Scientist: The target is tetratricopeptide repeat protein 36 homolog, from Bilateria, possibly just one domain of it. Its sequence is: MSSANDRAVLDAIFGNLSPIDECPDLEATANIENGDMSAISDTINQLELDGVRAAESGDFLHSIDYFTRAIELSPNASAYNNRAQAHRLNSNVDAALSDLNDAIRLSNGRGRVAREALCQRGLIYRLKGRCEDSRTDFEAASLLGSSFAKSALVQLNPYAALCNQMLTEVFQRLQCGK

The starting binder is an antibody Fv: VH: EVQLQESGPSLVKPSQTLSLTCSVTGDSVTSNDWSWIRKFPGNKLEYMGYIFTDGEASYHPSLKSRISITRDTSKNQYYLQLNSVTTEDTATYYCASRSLDVWGAGTTVTVSS VL: DIVLTQSPATLSVTPGDSVSLSCRASQSILLLLHWYQQKSHESPRLLIKYAFILESGIPSRFSGSGSGTDFTLSINSVETEDFGMYFCQQDRKEPFTFGGGTKLEIK

This is the structural model for those sequences.
Amino acid sequence: MSSANDRAVLDAIFGNLSPIDECPDLEATANIENGDMSAISDTINQLELDGVRAAESGDFLHSIDYFTRAIELSPNASAYNNRAQAHRLNSNVDAALSDLNDAIRLSNGRGRVAREALCQRGLIYRLKGRCEDSRTDFEAASLLGSSFAKSALVQLNPYAALCNQMLTEVFQRLQCGK
Amino acid sequence: EVQLQESGPSLVKPSQTLSLTCSVTGDSVTSNDWSWIRKFPGNKLEYMGYIFTDGEASYHPSLKSRISITRDTSKNQYYLQLNSVTTEDTATYYCASRSLDVWGAGTTVTVSS
Amino acid sequence: DIVLTQSPATLSVTPGDSVSLSCRASQSILLLLHWYQQKSHESPRLLIKYAFILESGIPSRFSGSGSGTDFTLSINSVETEDFGMYFCQQDRKEPFTFGGGTKLEIK
Repeated sequence: MSSANDRAVLDAIFGNLSPIDECPDLEATANIENGDMSAISDTINQLELDGVRAAESGDFLHSIDYFTRAIELSPNASAYNNRAQAHRLNSNVDAALSDLNDAIRLSNGRGRVAREALCQRGLIYRLKGRCEDSRTDFEAASLLGSSFAKSALVQLNPYAALCNQMLTEVFQRLQCGK
Repeated sequence: EVQLQESGPSLVKPSQTLSLTCSVTGDSVTSNDWSWIRKFPGNKLEYMGYIFTDGEASYHPSLKSRISITRDTSKNQYYLQLNSVTTEDTATYYCASRSLDVWGAGTTVTVSS
Repeated sequence: DIVLTQSPATLSVTPGDSVSLSCRASQSILLLLHWYQQKSHESPRLLIKYAFILESGIPSRFSGSGSGTDFTLSINSVETEDFGMYFCQQDRKEPFTFGGGTKLEIK
């Protein structure tokens, strides 16, 4: 299992760390009548921005804390997905998996957050040796438009890997190589 | 149910080190972030610092040069050390969760010659 | 440091009165303001988190409002068990800080 390849995948996913940029996921709760929806949205947005900035500077523990506070104020798929990214960078794989399950459930398996969460969960499943579960998640993410998931599915397909190896060998013998 | 209990000396001499223990039951010391709070005479509260689940700590800047918060996972405890105490460190000390939703009973420490 | 100023310092009331306690922050803390009660000889108890979310087990006569710099804890129809100290606390920025407290006492 190549940690360099998995690191490159994580870097691509984290390169798209975003604040709660489509905050349409604010859930209707019993607290709406007591809280200002604008203040709730502003607070969640600021907490997620702080969490992203902390993660970008390598401060994963404060990043996790910022996303946790956003979830406590109002559970939302974006904050769960972002906390999972921070947990993975902090080597907390089981906590990341739990958060990804919540992100996928709250997003109803659709949209940008679900696409990103399925990619992350697919990677965790591959790292754990759960290849069928990983394929299922990458297939779902690919249907949602993830080019990363499409590439990951090619790497998991034994026929595609074998064909690529055979073609490389043939090109090297013919000195076409590149 | 999570429960927190402070233990340690009730009297410490100036310039010595105050050492307190918080015993955690109903949860693992590694499953949450834990804090130390103190209440001075006159009802002023101070958030002294907290320890993350991975064992790193964050401290109040005014205490940073003399405070240490650590833990022992085998005993399910976390600790406060406060070096070079003065009479101004006389307070009731509480252990608590980082979010302050769970508090210990508190232990009063007097710093006096 | 973010300074939290509570007013009044003392509030003397009769059981059955409705009261409001103020907490004012030196800079915006968004909704990251929490309210605690401490009765004599007890530990503090969390009442309200994030300005307005009532903690589980806290009576509905307690409520919170405000955002940014101005916050209010309201007690509708004070009961005898409500007398004691009330503190606000912020966790927007380290160091986390408390207000100076409001003493709610029987008139």

Where does it sit on the target?

Colleague: On a helical surface. Numbering sequentially along each chain, the light chain covers target Ile40, Thr43, Leu47 and Leu73 and reaches the charged Asp50, Arg69 and Glu72. The heavy chain meets target Leu61, His62 and Asp65. Structures and outcomes alike are computed rather than measured, with each mutation's effect inferred from a model's assessment of the interface.

Scientist: What happens with heavy Ser58 to Val in CDR-H2, together with light Phe52 to Leu in CDR-L2?

Colleague: Predicted binding is stronger, and this mutant becomes the running best. Light Phe52 lies against target Asn31, Asn34, Gly35, Ile40 and Leu73, while the smaller leucine settles on Asp36 and Ile40. Heavy Ser58 has no lasting contact, and valine only grazes target His62. Either mutation could account for the gain.

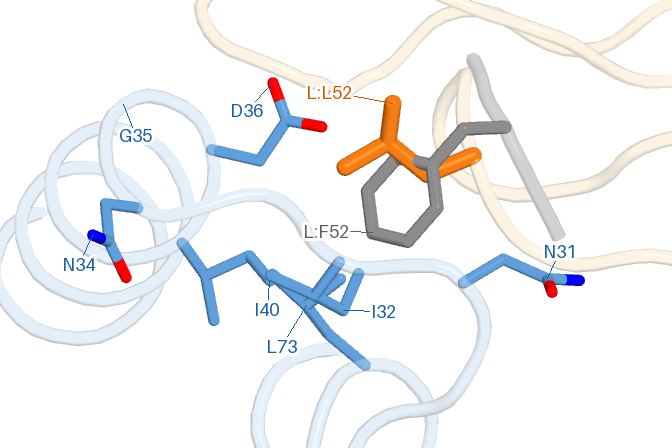
Light Phe52 (gray) to Leu (orange), with target residues in blue, including Asn31, Asp36, Ile40 and Leu73. Each close-up shows one of several predicted models, with close polar atoms joined by dashes; a bond that most other predictions lack is treated as absent in the text.

Scientist: And heavy Tyr50 to Gln, in CDR-H2?

Colleague: Predicted binding is about the same, so tyrosine stays. Its hydrogen bond to target His62 disappears, and glutamine finds no steady partner. Meanwhile heavy Arg98 gains a salt bridge to target Glu72 and no longer sits near the like-charged Arg69, though heavy Asp33 comes close to target Asp65. These changes may offset one another.

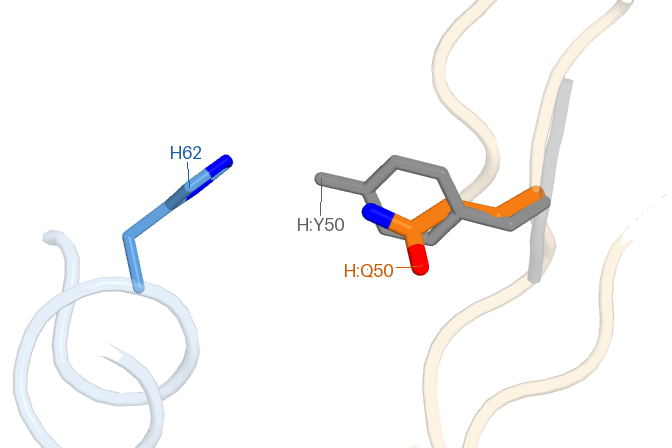
Heavy Tyr50 to Gln, with target His62.

Scientist: What about light Tyr50 to Arg, in CDR-L2?

Colleague: That is predicted to impair binding severely and is dropped. The tyrosine rests against target Arg69, Glu72 and Leu73 and hydrogen-bonds to Glu72. With arginine, the antibody adopts a different pose, where the new residue forms a salt bridge with target Asp42, hydrogen-bonds to Gln46 and touches Leu49. A flexible cation probably suits the original spot beside target Arg69 poorly.

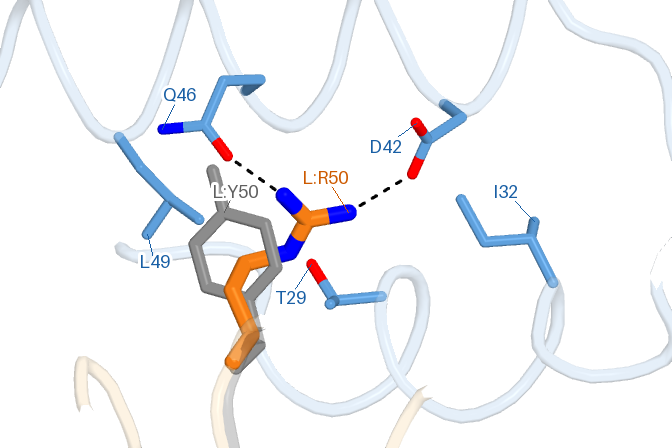
Light Tyr50 to Arg, with the old binder laid onto the new pose, near target Asp42, Gln46 and Leu49.

Scientist: How does heavy Phe52 to Val fare, in CDR-H2?

Colleague: Predicted binding is weaker, so phenylalanine remains. Its ring spans target Leu61 and His62, whereas valine reaches only Leu61. The hydrogen bond from heavy Tyr50 to target His62 goes too. Being hydrophobic seems insufficient here without the ring's reach.

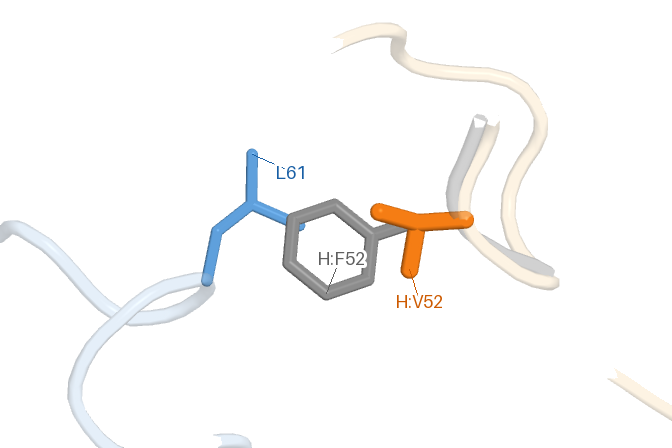
Heavy Phe52 to Val beside target Leu61, with the old binder laid onto the new pose.

Scientist: Light Ile53 to Ser, in CDR-L2?

Colleague: Predicted binding is far weaker, and the running best stands. Isoleucine nestles against target Leu73, a nonpolar contact that a small, polar serine would probably fail to supply. The mutant cannot be placed on the target with confidence, so its own contacts are unknown.

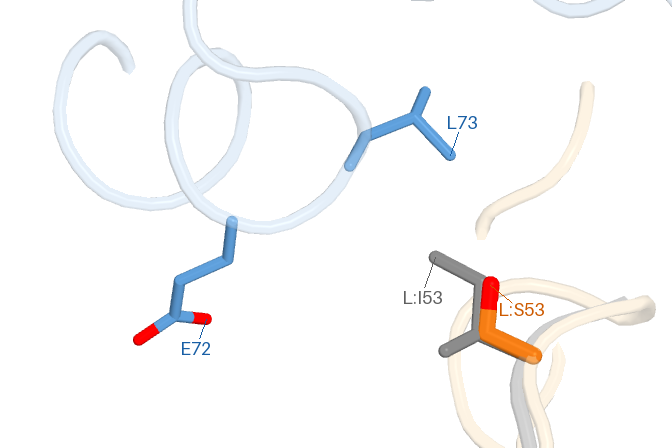
Light Ile53 to Ser, with the mutant laid onto the earlier design's pose, near target Glu72 and Leu73.

Scientist: Suppose light Tyr50 goes to Asn, and light Glu94 to Tyr in CDR-L3.

Colleague: The pair is predicted to impair binding greatly, and neither is kept. Asparagine only brushes target Leu73, giving up the ring's contacts with Arg69 and Glu72. Light Tyr94 does not replace glutamate's hydrogen bond to target His62. The pose shifts, separating heavy Tyr50, heavy Asp54 and light Leu31 from target His62, Leu61 and Leu73, respectively. The damage spans both chains and cannot be assigned to one mutation.

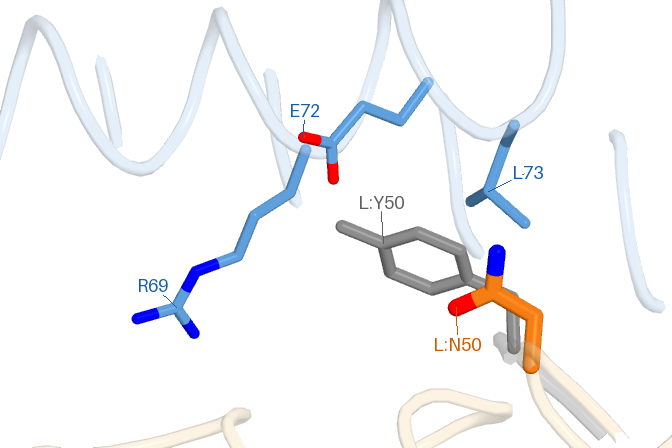
Light Tyr50 to Asn, with target Arg69, Glu72 and Leu73.

Scientist: What does heavy Glu56 to Ser do, in CDR-H2?

Colleague: It is predicted to improve binding and joins the running best. Glutamate has no stable contact and serine just skims target Leu61, so contacts explain little. Removing an unpaired charge from the edge of a nonpolar patch may help.

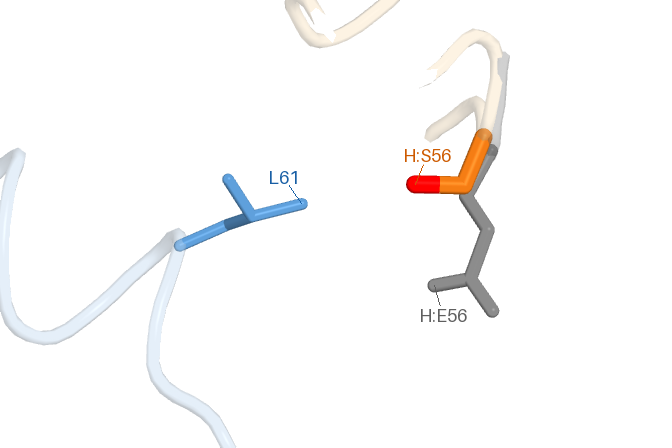
Heavy Glu56 to Ser, with target Leu61.

Scientist: And heavy Asp33 to Tyr, in CDR-H1?

Colleague: Predicted binding is stronger, so this is carried forward as well. Aspartate has no steady partner, while tyrosine lies against target Leu61 and Asp65 and hydrogen-bonds to the Leu61 backbone. The gain could come from those contacts, or from removing a negative charge near target Asp65.

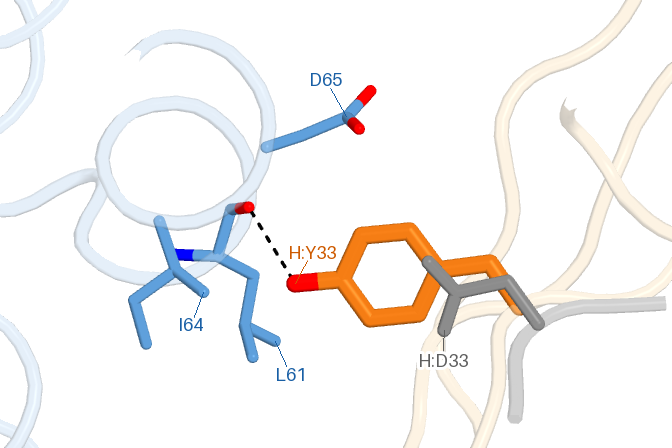
Heavy Asp33 to Tyr, with target Leu61, Ile64 and Asp65.

Scientist: What about light Glu94 to Arg?

Colleague: Predicted binding hardly changes, and glutamate stays. Glutamate both touches and hydrogen-bonds to target His62, and arginine preserves a hydrogen bond. Histidine can donate or accept one, which may be why either charge is tolerated.

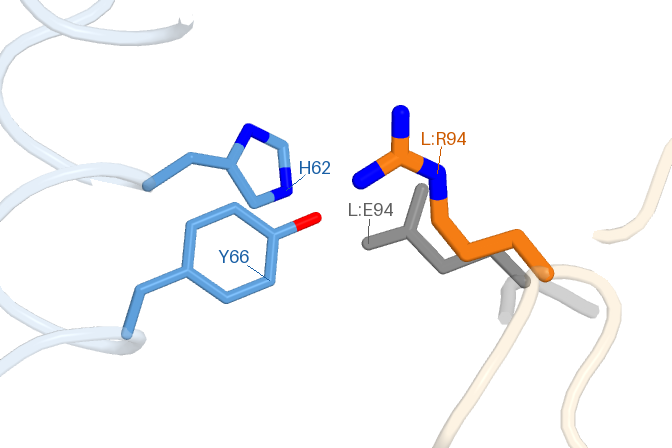
Light Glu94 to Arg, with target His62 and Tyr66.

Scientist: Heavy Asp54 to Asn, in CDR-H2?

Colleague: That leaves predicted binding about level and is not adopted. The similarly shaped side chains both lean on target Leu61, suggesting that this contact does not need the negative charge.

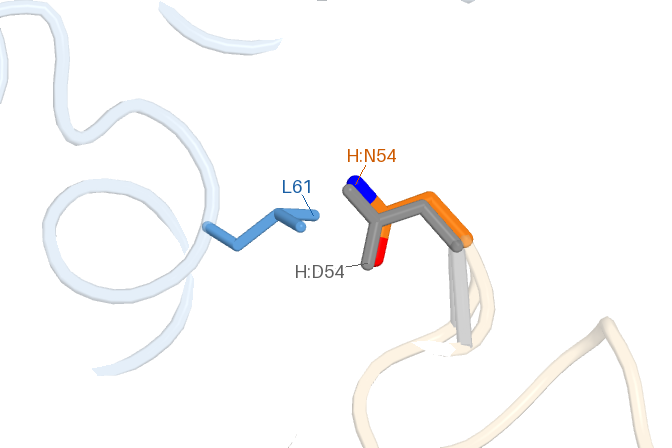
Heavy Asp54 to Asn, with target Leu61.

Scientist: How about light Leu30 to Val in CDR-L1, with light Tyr50 to Ile?

Colleague: Predicted binding is much weaker, so both are discarded. Light Leu30 touches target Thr43 and Gln46, but valine retains only Thr43. Light Ile50 keeps target Leu73 without the tyrosine's hold on Arg69 and Glu72. Light Leu31 and Ile53 also lose target Leu73, and heavy Tyr33 no longer rests on target Leu61, although light Arg92 picks up target Gln46. Losing the ring is a plausible cause, given the other light Tyr50 mutants, but the valine may contribute.

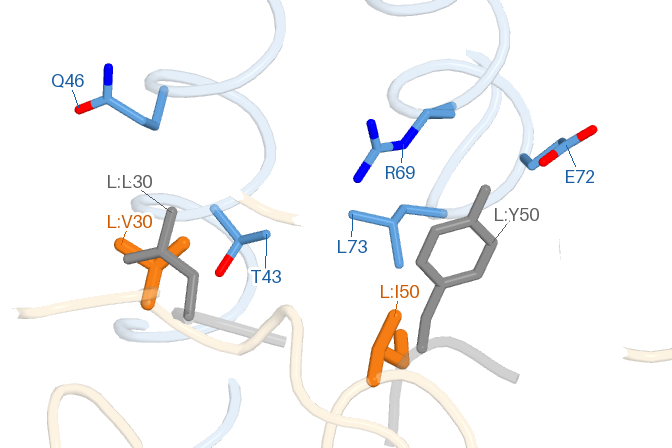
Light Tyr50 to Ile and light Leu30 to Val, with target Thr43, Gln46, Arg69, Glu72 and Leu73.

Scientist: What follows from heavy Asn32 to Lys plus heavy Tyr33 to Asn, both in CDR-H1?

Colleague: Predicted binding is essentially unchanged, and the running best stays as it is. Neither residue at heavy position 32 engages the target steadily. Heavy Asn33 merely grazes target Asp65, without the tyrosine's Leu61 contacts, and light Asp91 loses its packing and salt bridge with target Arg69. The contacts don't explain why this costs so little. Perhaps being rid of aspartate matters more at heavy position 33 than having a ring, or perhaps the lysine compensates.

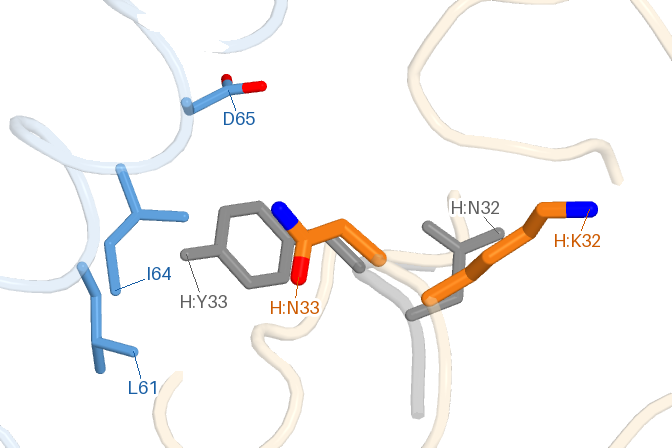
Heavy Tyr33 to Asn and heavy Asn32 to Lys, with target Leu61, Ile64 and Asp65.

Scientist: And heavy Ser56 to Ala?

Colleague: There is no clear change in predicted binding, so serine is retained. Alanine gives up the faint touch on target Leu61. That fits the idea that serine's advantage lies in replacing the long, charged glutamate, with little owed to its hydroxyl.

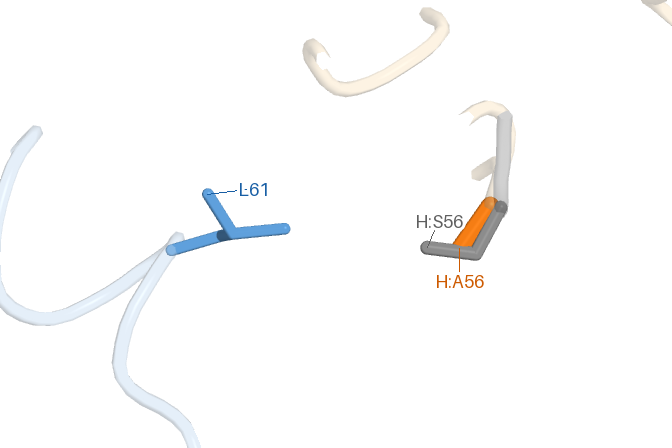
Heavy Ser56 to Ala, with target Leu61.

Scientist: What about heavy Asp54 to Val with light Glu94 to Thr?

Colleague: Together they are predicted to impair binding sharply and are set aside. Valine still touches target Leu61, but threonine loses glutamate's hydrogen bond and packing with target His62. Packing also lapses between heavy Tyr33 and target Leu61, and between light Asp91 and target Arg69. Threonine may be too short, or the branched valine may disturb its loop, and this mutant cannot separate those effects.

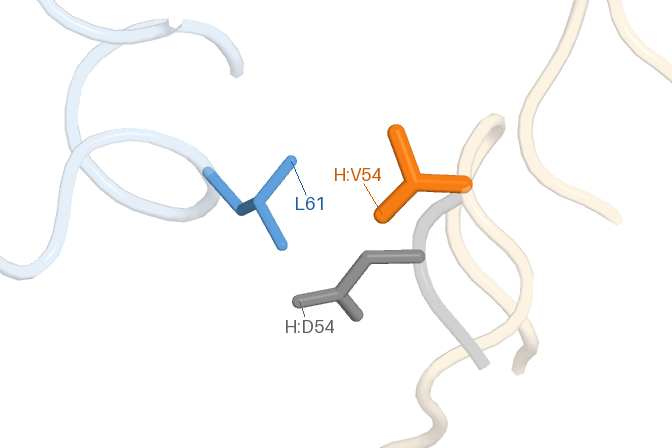
Heavy Asp54 to Val, with target Leu61.

Scientist: How does light Leu30 to Ile fare?

Colleague: Predicted binding is much the same, and leucine stays. Both isomers lie against target Thr43 and Gln46, so this spot appears to accept either branching pattern at that size.

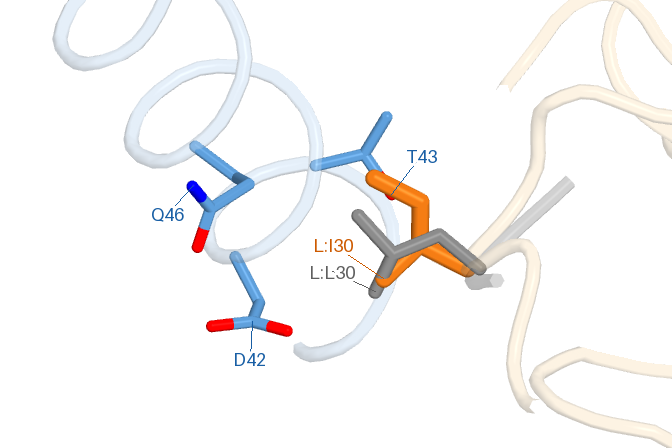
Light Leu30 to Ile, with target Asp42, Thr43 and Gln46.

Scientist: Which design is best overall?

Colleague: The one carrying heavy Asp33 to Tyr, Glu56 to Ser and Ser58 to Val, plus light Phe52 to Leu. Its predicted binding is far stronger than the starting design's, and its interface is modelled with confidence. Its sequence is: VH: EVQLQESGPSLVKPSQTLSLTCSVTGDSVTSNYWSWIRKFPGNKLEYMGYIFTDGSAVYHPSLKSRISITRDTSKNQYYLQLNSVTTEDTATYYCASRSLDVWGAGTTVTVSS VL: DIVLTQSPATLSVTPGDSVSLSCRASQSILLLLHWYQQKSHESPRLLIKYALILESGIPSRFSGSGSGTDFTLSINSVETEDFGMYFCQQDRKEPFTFGGGTKLEIK

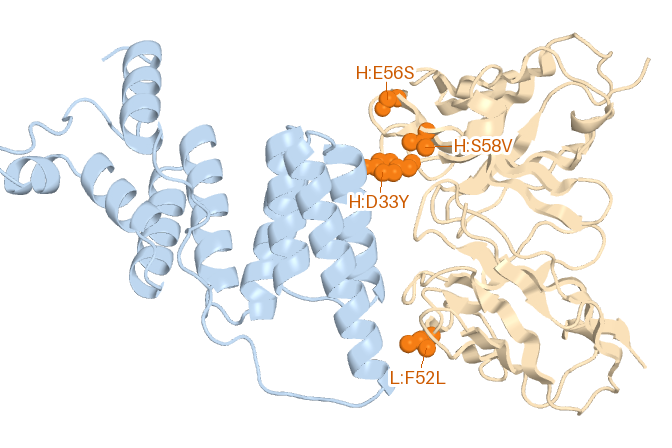
The whole final complex, with the target pale blue, the binder pale orange and side chains that differ from the start as orange spheres.

Scientist: So what does this target want from a binder?

Colleague: On the light chain, the predictions favor Tyr50, whose ring and hydroxyl suit target Arg69, Glu72 and Leu73, and a hydrophobic residue at 53 against Leu73. Leucines at light 30 to 32 cover the area around target Thr43, with isoleucine acceptable at 30, and light Leu52 meets target Ile40. Light 94 seems to want a long side chain that hydrogen-bonds to target His62. Light Asp91, light Arg92 and heavy Arg98 pair with target Arg69, Asp50 and Asp65, respectively, though no mutation tests them directly.

On the heavy chain, they favor a ring at 52 across target Leu61 and His62, an uncharged residue such as tyrosine at 33, a small one at 56, and aspartate or asparagine at 54. They argue against acidic residues at heavy 33 and 56, shrinking heavy Phe52, replacing light Tyr50, putting a small polar residue at light 53, and combining heavy Val54 with light Thr94.